Designing a minibinder against the edge strand of RimP

A glutamate sits partway along an exposed beta strand of RimP, a ribosome maturation factor from a Spirochaetaceae bacterium, with a histidine and an arginine nearby on the same sheet. That strand and the helix beside it form the site for a 68-residue minibinder. All structures and binding effects here are computed by a model, and none is measured.

Target: MTGETLEDRIFSQVEPIVEGSGMQLVDVRAQIVRDALRVHIVLFRDSGVGINDCAEIHRMVVPLLEAASPDRDLSIEVGSPGIERSIRLPREYRVFLGKGVRILSKSQAEWIGGIIDSCDENSVVVRSGEESTTIQYSDIQKARLDDSQEV

Starting binder: QNKGRYFVIVIFHSEDGHYALVMYISFKDEEKAKKMDEFIEKYDFDKMSEEEAKKVLKEFREKFDKLR

Backbone model:
Amino acid sequence: MTGETLEDRIFSQVEPIVEGSGMQLVDVRAQIVRDALRVHIVLFRDSGVGINDCAEIHRMVVPLLEAASPDRDLSIEVGSPGIERSIRLPREYRVFLGKGVRILSKSQAEWIGGIIDSCDENSVVVRSGEESTTIQYSDIQKARLDDSQEV
Amino acid sequence: QNKGRYFVIVIFHSEDGHYALVMYISFKDEEKAKKMDEFIEKYDFDKMSEEEAKKVLKEFREKFDKLR
């Protein structure tokens, strides 16, 4: 509890709602900008996330956030990850197992493309054909989903 | 609208169905909500490409951030 960020608290509150609706919570971004609270919630499901799914989560989340910030202007976004989403956090690789990705390595200064084949606390394995590359999260400069890798 | 708050809802989904977004903004100040609504009412997202819509949404977010 001590040391939790606003994002961590919101993530913890929202995650059971998302999972109860049969989806996975990819990420929550939250920031206070000139006394307004802005929250962005990203949902994922293998079969896809549609507008009705976003609206369902939105309806359940709005009262919770309004109650938590009764005097702030609010912006609450609920959406799907988009096909070229930039991957921000290590946990996202587990959510996106089997999806195509491009990763820019800090140490190699090159893009590595393939399928997210496996991951653990420290690294992700990207497969391209019969070749696999293990990339430490600390060596990732940029990463984004790339469905062109899924051929 | 809810007593004590005024809100604007924006809904966007791509033609191919791979991207969806519901955005809700709310204010205690009705004039702020009117300004945001007037901005977004100029656009018909159903007639826009995903790229065009994302540009408008970026401007909308920037306007929300600056509206104090």
């Amino acid at each position: 509890m001590t040391g939790e960020t606003l994002e961590d608290r919101i993530f913890s509150q929202v995650e059971p709602i998302v999972e109860g609706s049969g989806m996975q919570l990819v990420d929550v971004r939250a920031q206070i900008v000139r006394d307004a609270l802005r929250v962005h919630i990203v949902l994922f499901r293998d079969s896809g996330v549609g507008i009705n799914d976003c609206a369902e989560i939105h309806r359940m989340v709005v009262p919770l956030l309004e109650a938590a910030s009764p005097d702030r202007d609010l912006s609450i976004e609920v959406g799907s990850p988009g096909i070229e989403r930039s991957i921000r956090l290590p946990r996202e690789y587990r959510v996106f197992l089997g999806k195509g990705v491009r990763i820019l390595s800090k140490s190699q200064a090159e893009w590595i493309g393939g399928i997210i084949d496996s991951c653990d606390e420290n690294s992700v394995v990207v497969r391209s054909g019969e070749e696999s590359t293990t990339i430490q999260y600390s060596d990732i400069q940029k990463a984004r989903l790339d469905d062109s890798q899924e051929v | 609208q809810n007593k004590g708050r005024y809100f604007v809802i924006v809904i966007f989904h791509s033609e191919d169905g791979h991207y969806a977004l519901v955005m809700y903004i709310s204010f205690k100040d009705e004039e702020k909500a009117k300004k945001m609504d007037e901005f977004i009412e100029k656009y018909d997202f159903d007639k826009m490409s995903e790229e065009e819509a994302k540009k408008v949404l970026k401007e909308f977010r920037e306007k929300f951030d600056k509206l104090r």

The glutamate is target E77. The binder's second strand pairs with the target backbone from L74 to S80. On one side, binder V22 and Y24 face the target helix carrying H58, V62 and E66. On the other, the binder's second helix reaches target E77, R38 and D73. Each step modifies the working design, meaning the best one so far, and is compared with it.

Step 1 combines H18->Y and Y19->T, and computed binding goes down sharply. These binder residues sit in the loop before the pairing strand, originally against target I83 and G82. The variant has no reliable pose, so neither change can be singled out, and both are dropped.

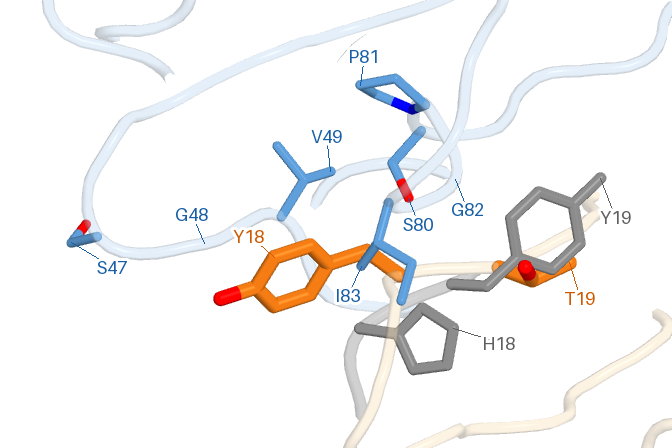
H18->Y and Y19->T near target S80, G82 and I83, with old side chains in gray, new ones in orange and target residues in blue. Only one of the repeated predictions is pictured each time, with dashes for its possible hydrogen bonds; the description keeps to bonds found in a majority of the models.

Step 2 makes I25->T and F64->L, with a strongly negative predicted effect. Binder I25, on the pairing strand, rests against target S75, while F64, on the second helix, covers target A36, D73, L74 and S75. The smaller replacements only graze the target. Lost packing is a likely cause, though the two changes share the blame.

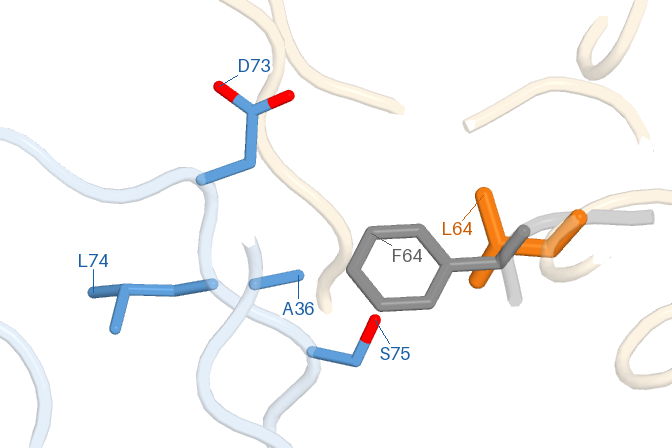
F64->L beside target A36, D73, L74 and S75.

Step 3 is F64->Y alone, and predicted binding is much weaker. The tyrosine hydrogen bonds to the backbone of target L74 and keeps S75, but no longer covers A36 or D73. Binder K32 also loses its salt bridge to D73. The ring apparently has to shift to accommodate a hydroxyl, and the new bond does not make up for it.

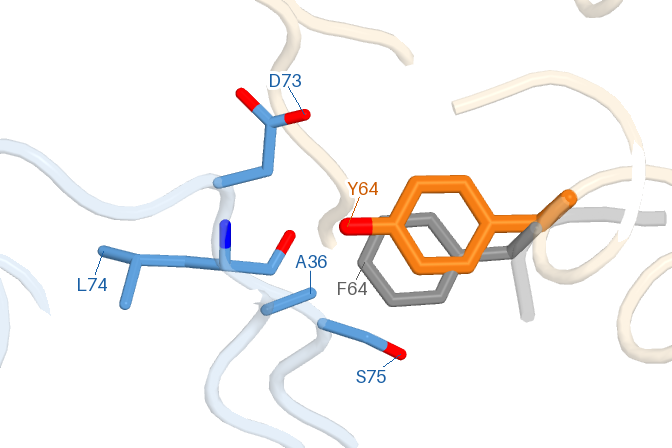
F64->Y with target A36, D73, L74 and S75.

In step 4, Y19->L with F64->M is expected to reduce affinity greatly. The loop leucine gives up target G82 and just brushes S80, and methionine keeps only S75 from the phenylalanine's patch. A flexible chain may be a poor substitute for a broad ring, although the loop change could also contribute.

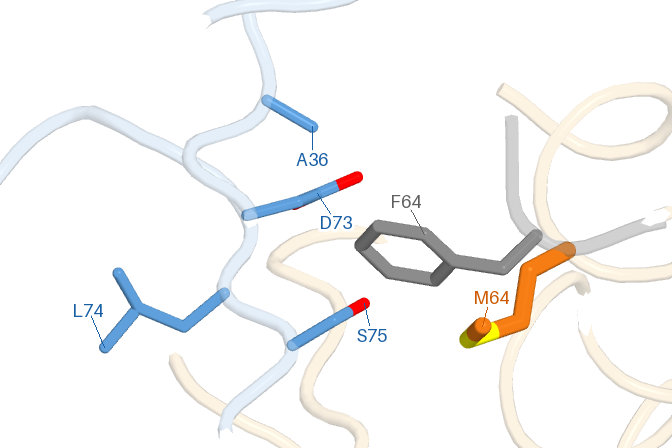
F64->M next to target A36, D73, L74 and S75.

Step 5 puts F12->K in the binder's first strand, and computed binding falls a long way. F12 has only a marginal contact with target I51, and the variant cannot be placed with confidence. The interface offers little explanation, but lysine might disturb the binder's own fold.

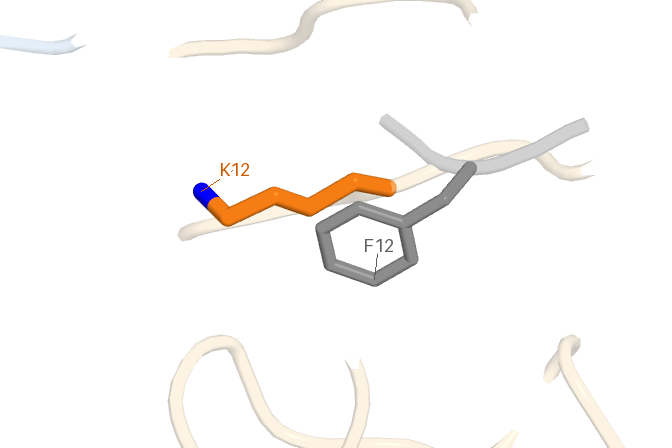
F12->K laid onto the earlier design's pose, with no target residue close enough to draw.

For step 6, M23->K, the predicted effect is strongly negative. Binder M23 lies on the pairing strand against target E77, so lysine looks like a natural salt-bridge partner, yet no dependable pose emerges. Possibly the position is too enclosed to take a charge.

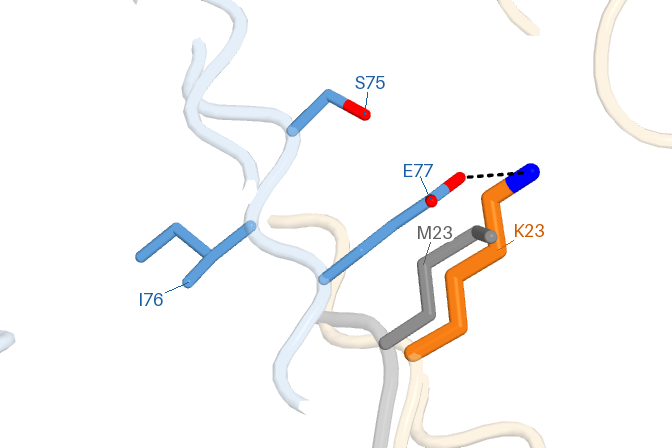
M23->K opposite target S75, I76 and E77.

Step 7 tries Y24->F, and predicted binding is far weaker. Phenylalanine keeps the contacts with target H58 and V62 and the backbone pairing with I76, but loses the hydrogen bond to E66. The inference is that, for an aromatic ring in this setting, the hydroxyl is valuable.

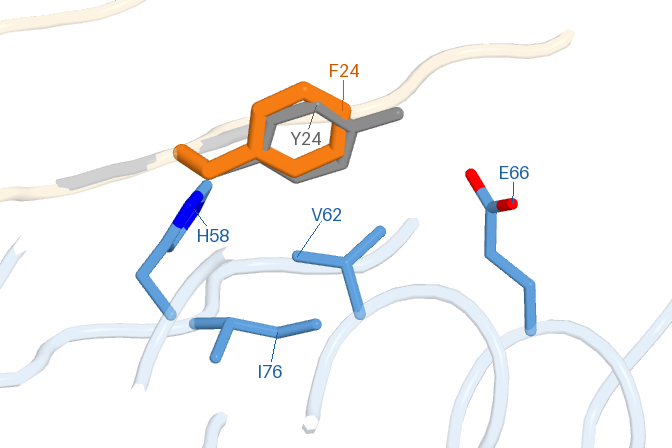
Y24->F facing target H58, V62, E66 and I76.

Step 8 pairs I25->Y with S26->F, and computed binding drops steeply. The original binder residues touch target S75 and pair with the backbone of L74, respectively. Adjacent large rings may crowd the strand junction, but there is no trustworthy pose to show it.

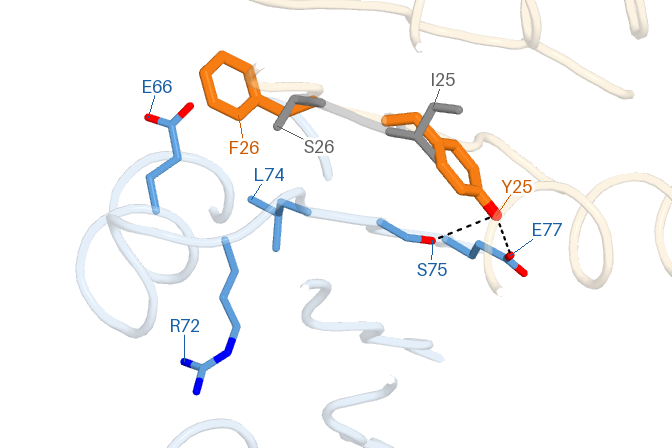
S26->F and I25->Y near target E66, R72, L74, S75 and E77.

With D65->P in step 9, the expected loss of affinity is large. Binder D65, on the second helix, touches target V33 and forms a salt bridge with R38. Proline removes the charge and tends to break helices, and either could explain why the model finds no convincing pose.

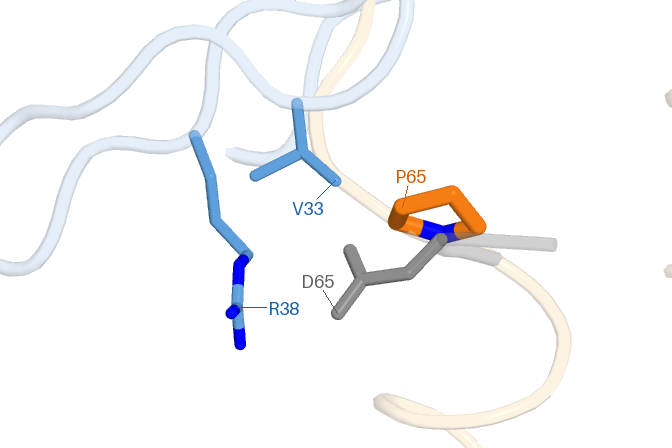
D65->P laid onto the earlier design's pose, near target V33 and R38.

Step 10 makes R68->Q at the binder's C-terminus, and computed binding goes up. Arginine lies against target R34 and forms a salt bridge with D73. Glutamine stays against both, hydrogen bonds to D73 and adds A36. A shorter, neutral side chain may sit more comfortably beside the positive R34. Elsewhere, binder E50 now reaches target G82 and I83. Q68 joins the working design.

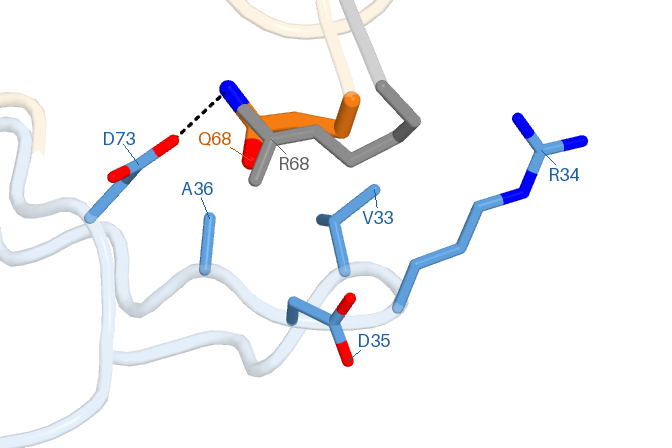
R68->Q among target V33, R34, A36 and D73.

Step 11 brings S26->V and D65->W, and predicted binding is much weaker. No reliable pose results. Tryptophan cannot replace the salt bridge to target R38, and valine adds a branched, nonpolar group where the binder strand pairs with L74. Either could be responsible.

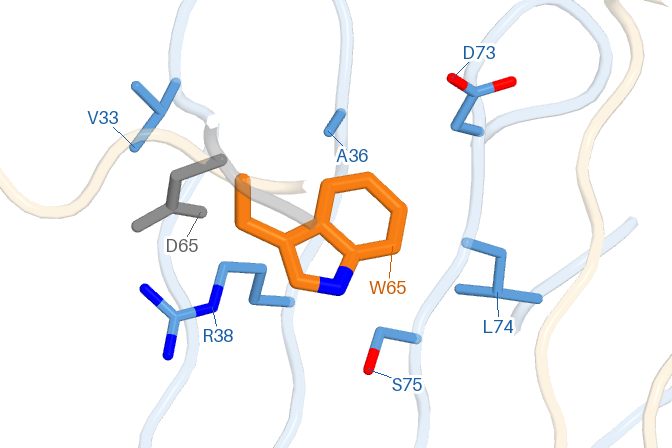
D65->W near target V33, R38 and D73.

In step 12, F12->L with Y24->N has a large negative predicted effect. Binder position 12 remains barely in contact with target I51. Asparagine keeps H58 and the backbone pairing with I76 but loses V62 and E66. It may be too short and polar for this surface, though an effect of L12 on the fold is also possible.

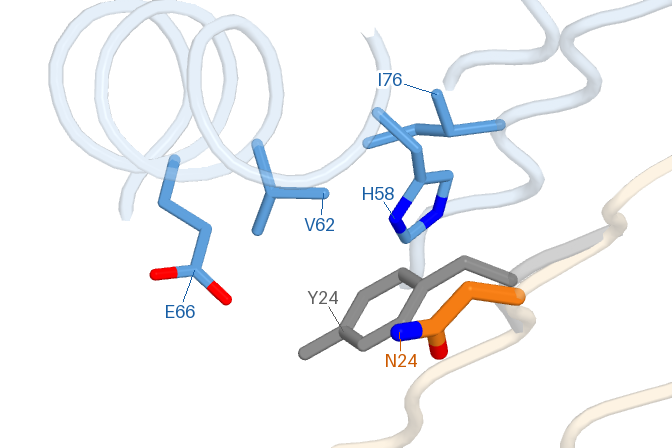
Y24->N facing target H58, V62, E66 and I76.

Step 13, F27->V, is expected to reduce affinity substantially. Both side chains touch target D73 from the end of the pairing strand, so the local contact does not explain it. Binder R5 loses contacts with target E66, S69 and L74, hinting that the ring helps position neighboring parts of the binder.

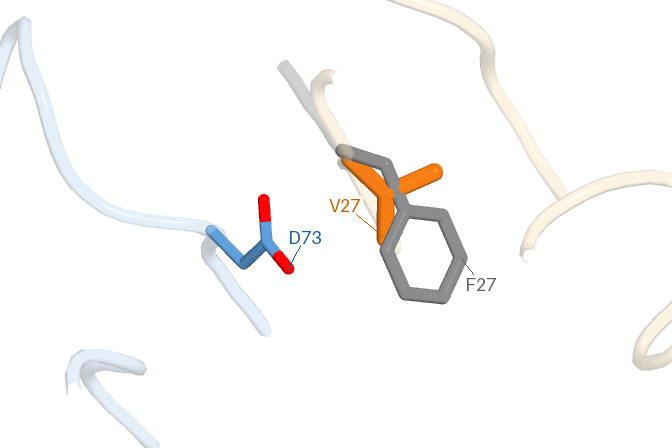
F27->V beside target D73.

Step 14 is H18->F, and computed binding goes far down. In the working design this loop histidine only skims target S80, and phenylalanine adds just faint contacts with V49 and G50. Farther away, binder R5 loses its hydrogen bonds to the backbone of target S69, P70 and R72. That may be the cost, though its link to the change is unclear.

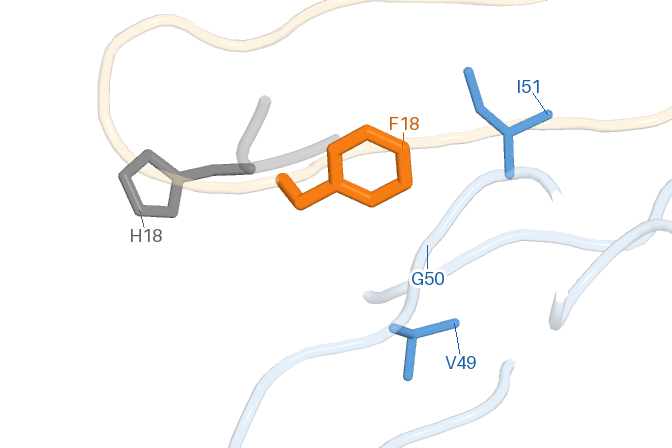
H18->F near target V49, G50 and I51.

Step 15 combines Y24->L and L57->H, and predicted binding is stronger. Leucine keeps the contacts with target H58 and V62 and the pairing with I76, while giving up the hydrogen bond to E66. On the binder's second helix, L57 hardly reaches target E77, whereas histidine lies against it and forms a hydrogen bond.

The tyrosine hydroxyl is therefore dispensable in this combination, despite step 7. Target E66 still has partners, with binder F7 newly against it and S26 hydrogen bonded to it. Neither change is tested alone, so the credit is shared, and both enter the working design.

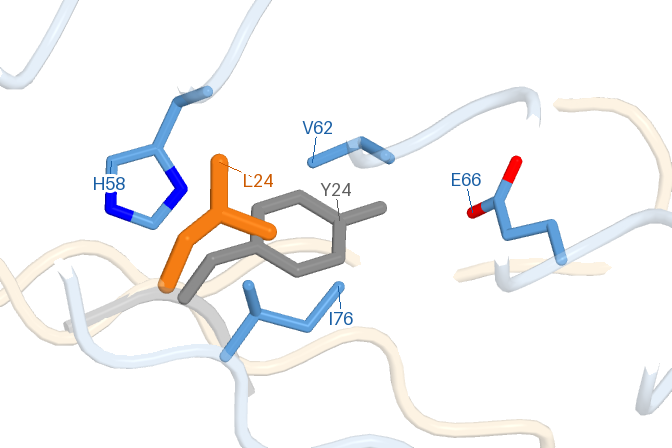
Y24->L against target H58, V62, E66 and I76.

Step 16 makes H18->K and L21->M, and computed binding is essentially unchanged. Lysine skims target S80 just as histidine does, and methionine, on the pairing strand, covers H40, E77 and G79 just as leucine does. The similar contacts fit the similar result, and the working design stays as it is.

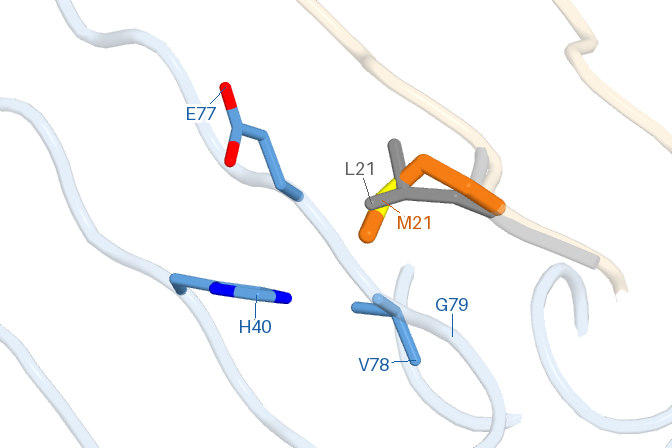
L21->M over target H40, E77, V78 and G79.

Step 17 tries H57->Q, and the predicted effect is strongly negative. Glutamine still touches target E77 and hydrogen bonds to it, so that bond alone is not enough. Binder L21 loses target H40, and F7 and S26 lose E66. The rigid histidine ring may help hold the wider arrangement, and it stays.

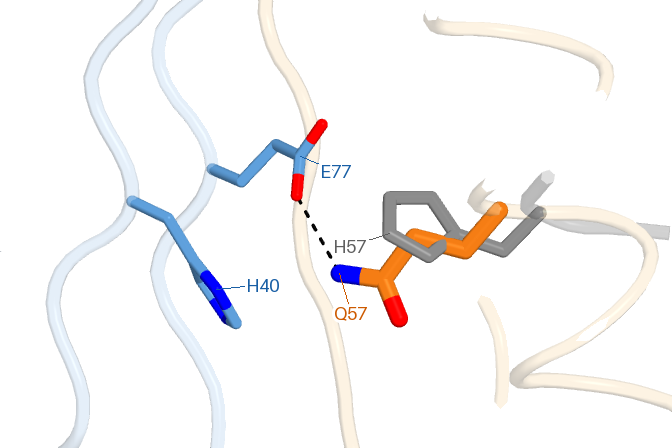
H57->Q beside target H40 and E77.

The best design overall comes from step 15. It carries Y24->L, L57->H and R68->Q, has a confidently modelled interface, and is predicted to bind much more strongly than the starting binder.

Final binder: QNKGRYFVIVIFHSEDGHYALVMLISFKDEEKAKKMDEFIEKYDFDKMSEEEAKKVHKEFREKFDKLQ

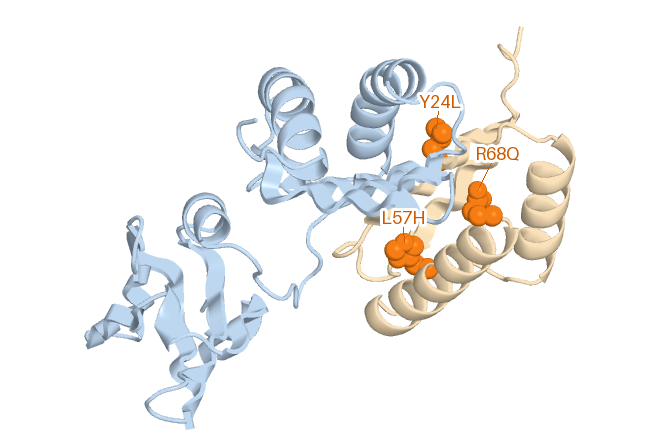
The final complex, with the target in pale blue, the binder in pale orange and side chains that differ from the start as orange spheres.

The predictions favor a binder strand whose positions 20, 22, 24 and 26 pair with target S80, V78, I76 and L74. Toward target H58 and V62, they favor nonpolar bulk at binder 24: leucine alongside H57, or tyrosine over phenylalanine alongside L57. Binder R5 anchors target E66 and the following loop, and the small, polar S26 also reaches E66.

Around target E77, the favored binder residues are histidine at 57, methionine at 23, and leucine or methionine at 21, with R61 supplying a salt bridge. Farther along, the predictions favor phenylalanine at 64 over the A36 and S75 patch, aspartate at 65 opposite R38, and neutral glutamine at 68 between R34 and D73.

They argue against lysine at binder 12 or 23, an aromatic replacement for H18, a smaller residue at 27 and proline at 65. Bulkier residues at 25 and 26 also look risky, though they are tested only in combination. At this site, a hydrogen bond appears to count for less than how well its side chain fits the surroundings.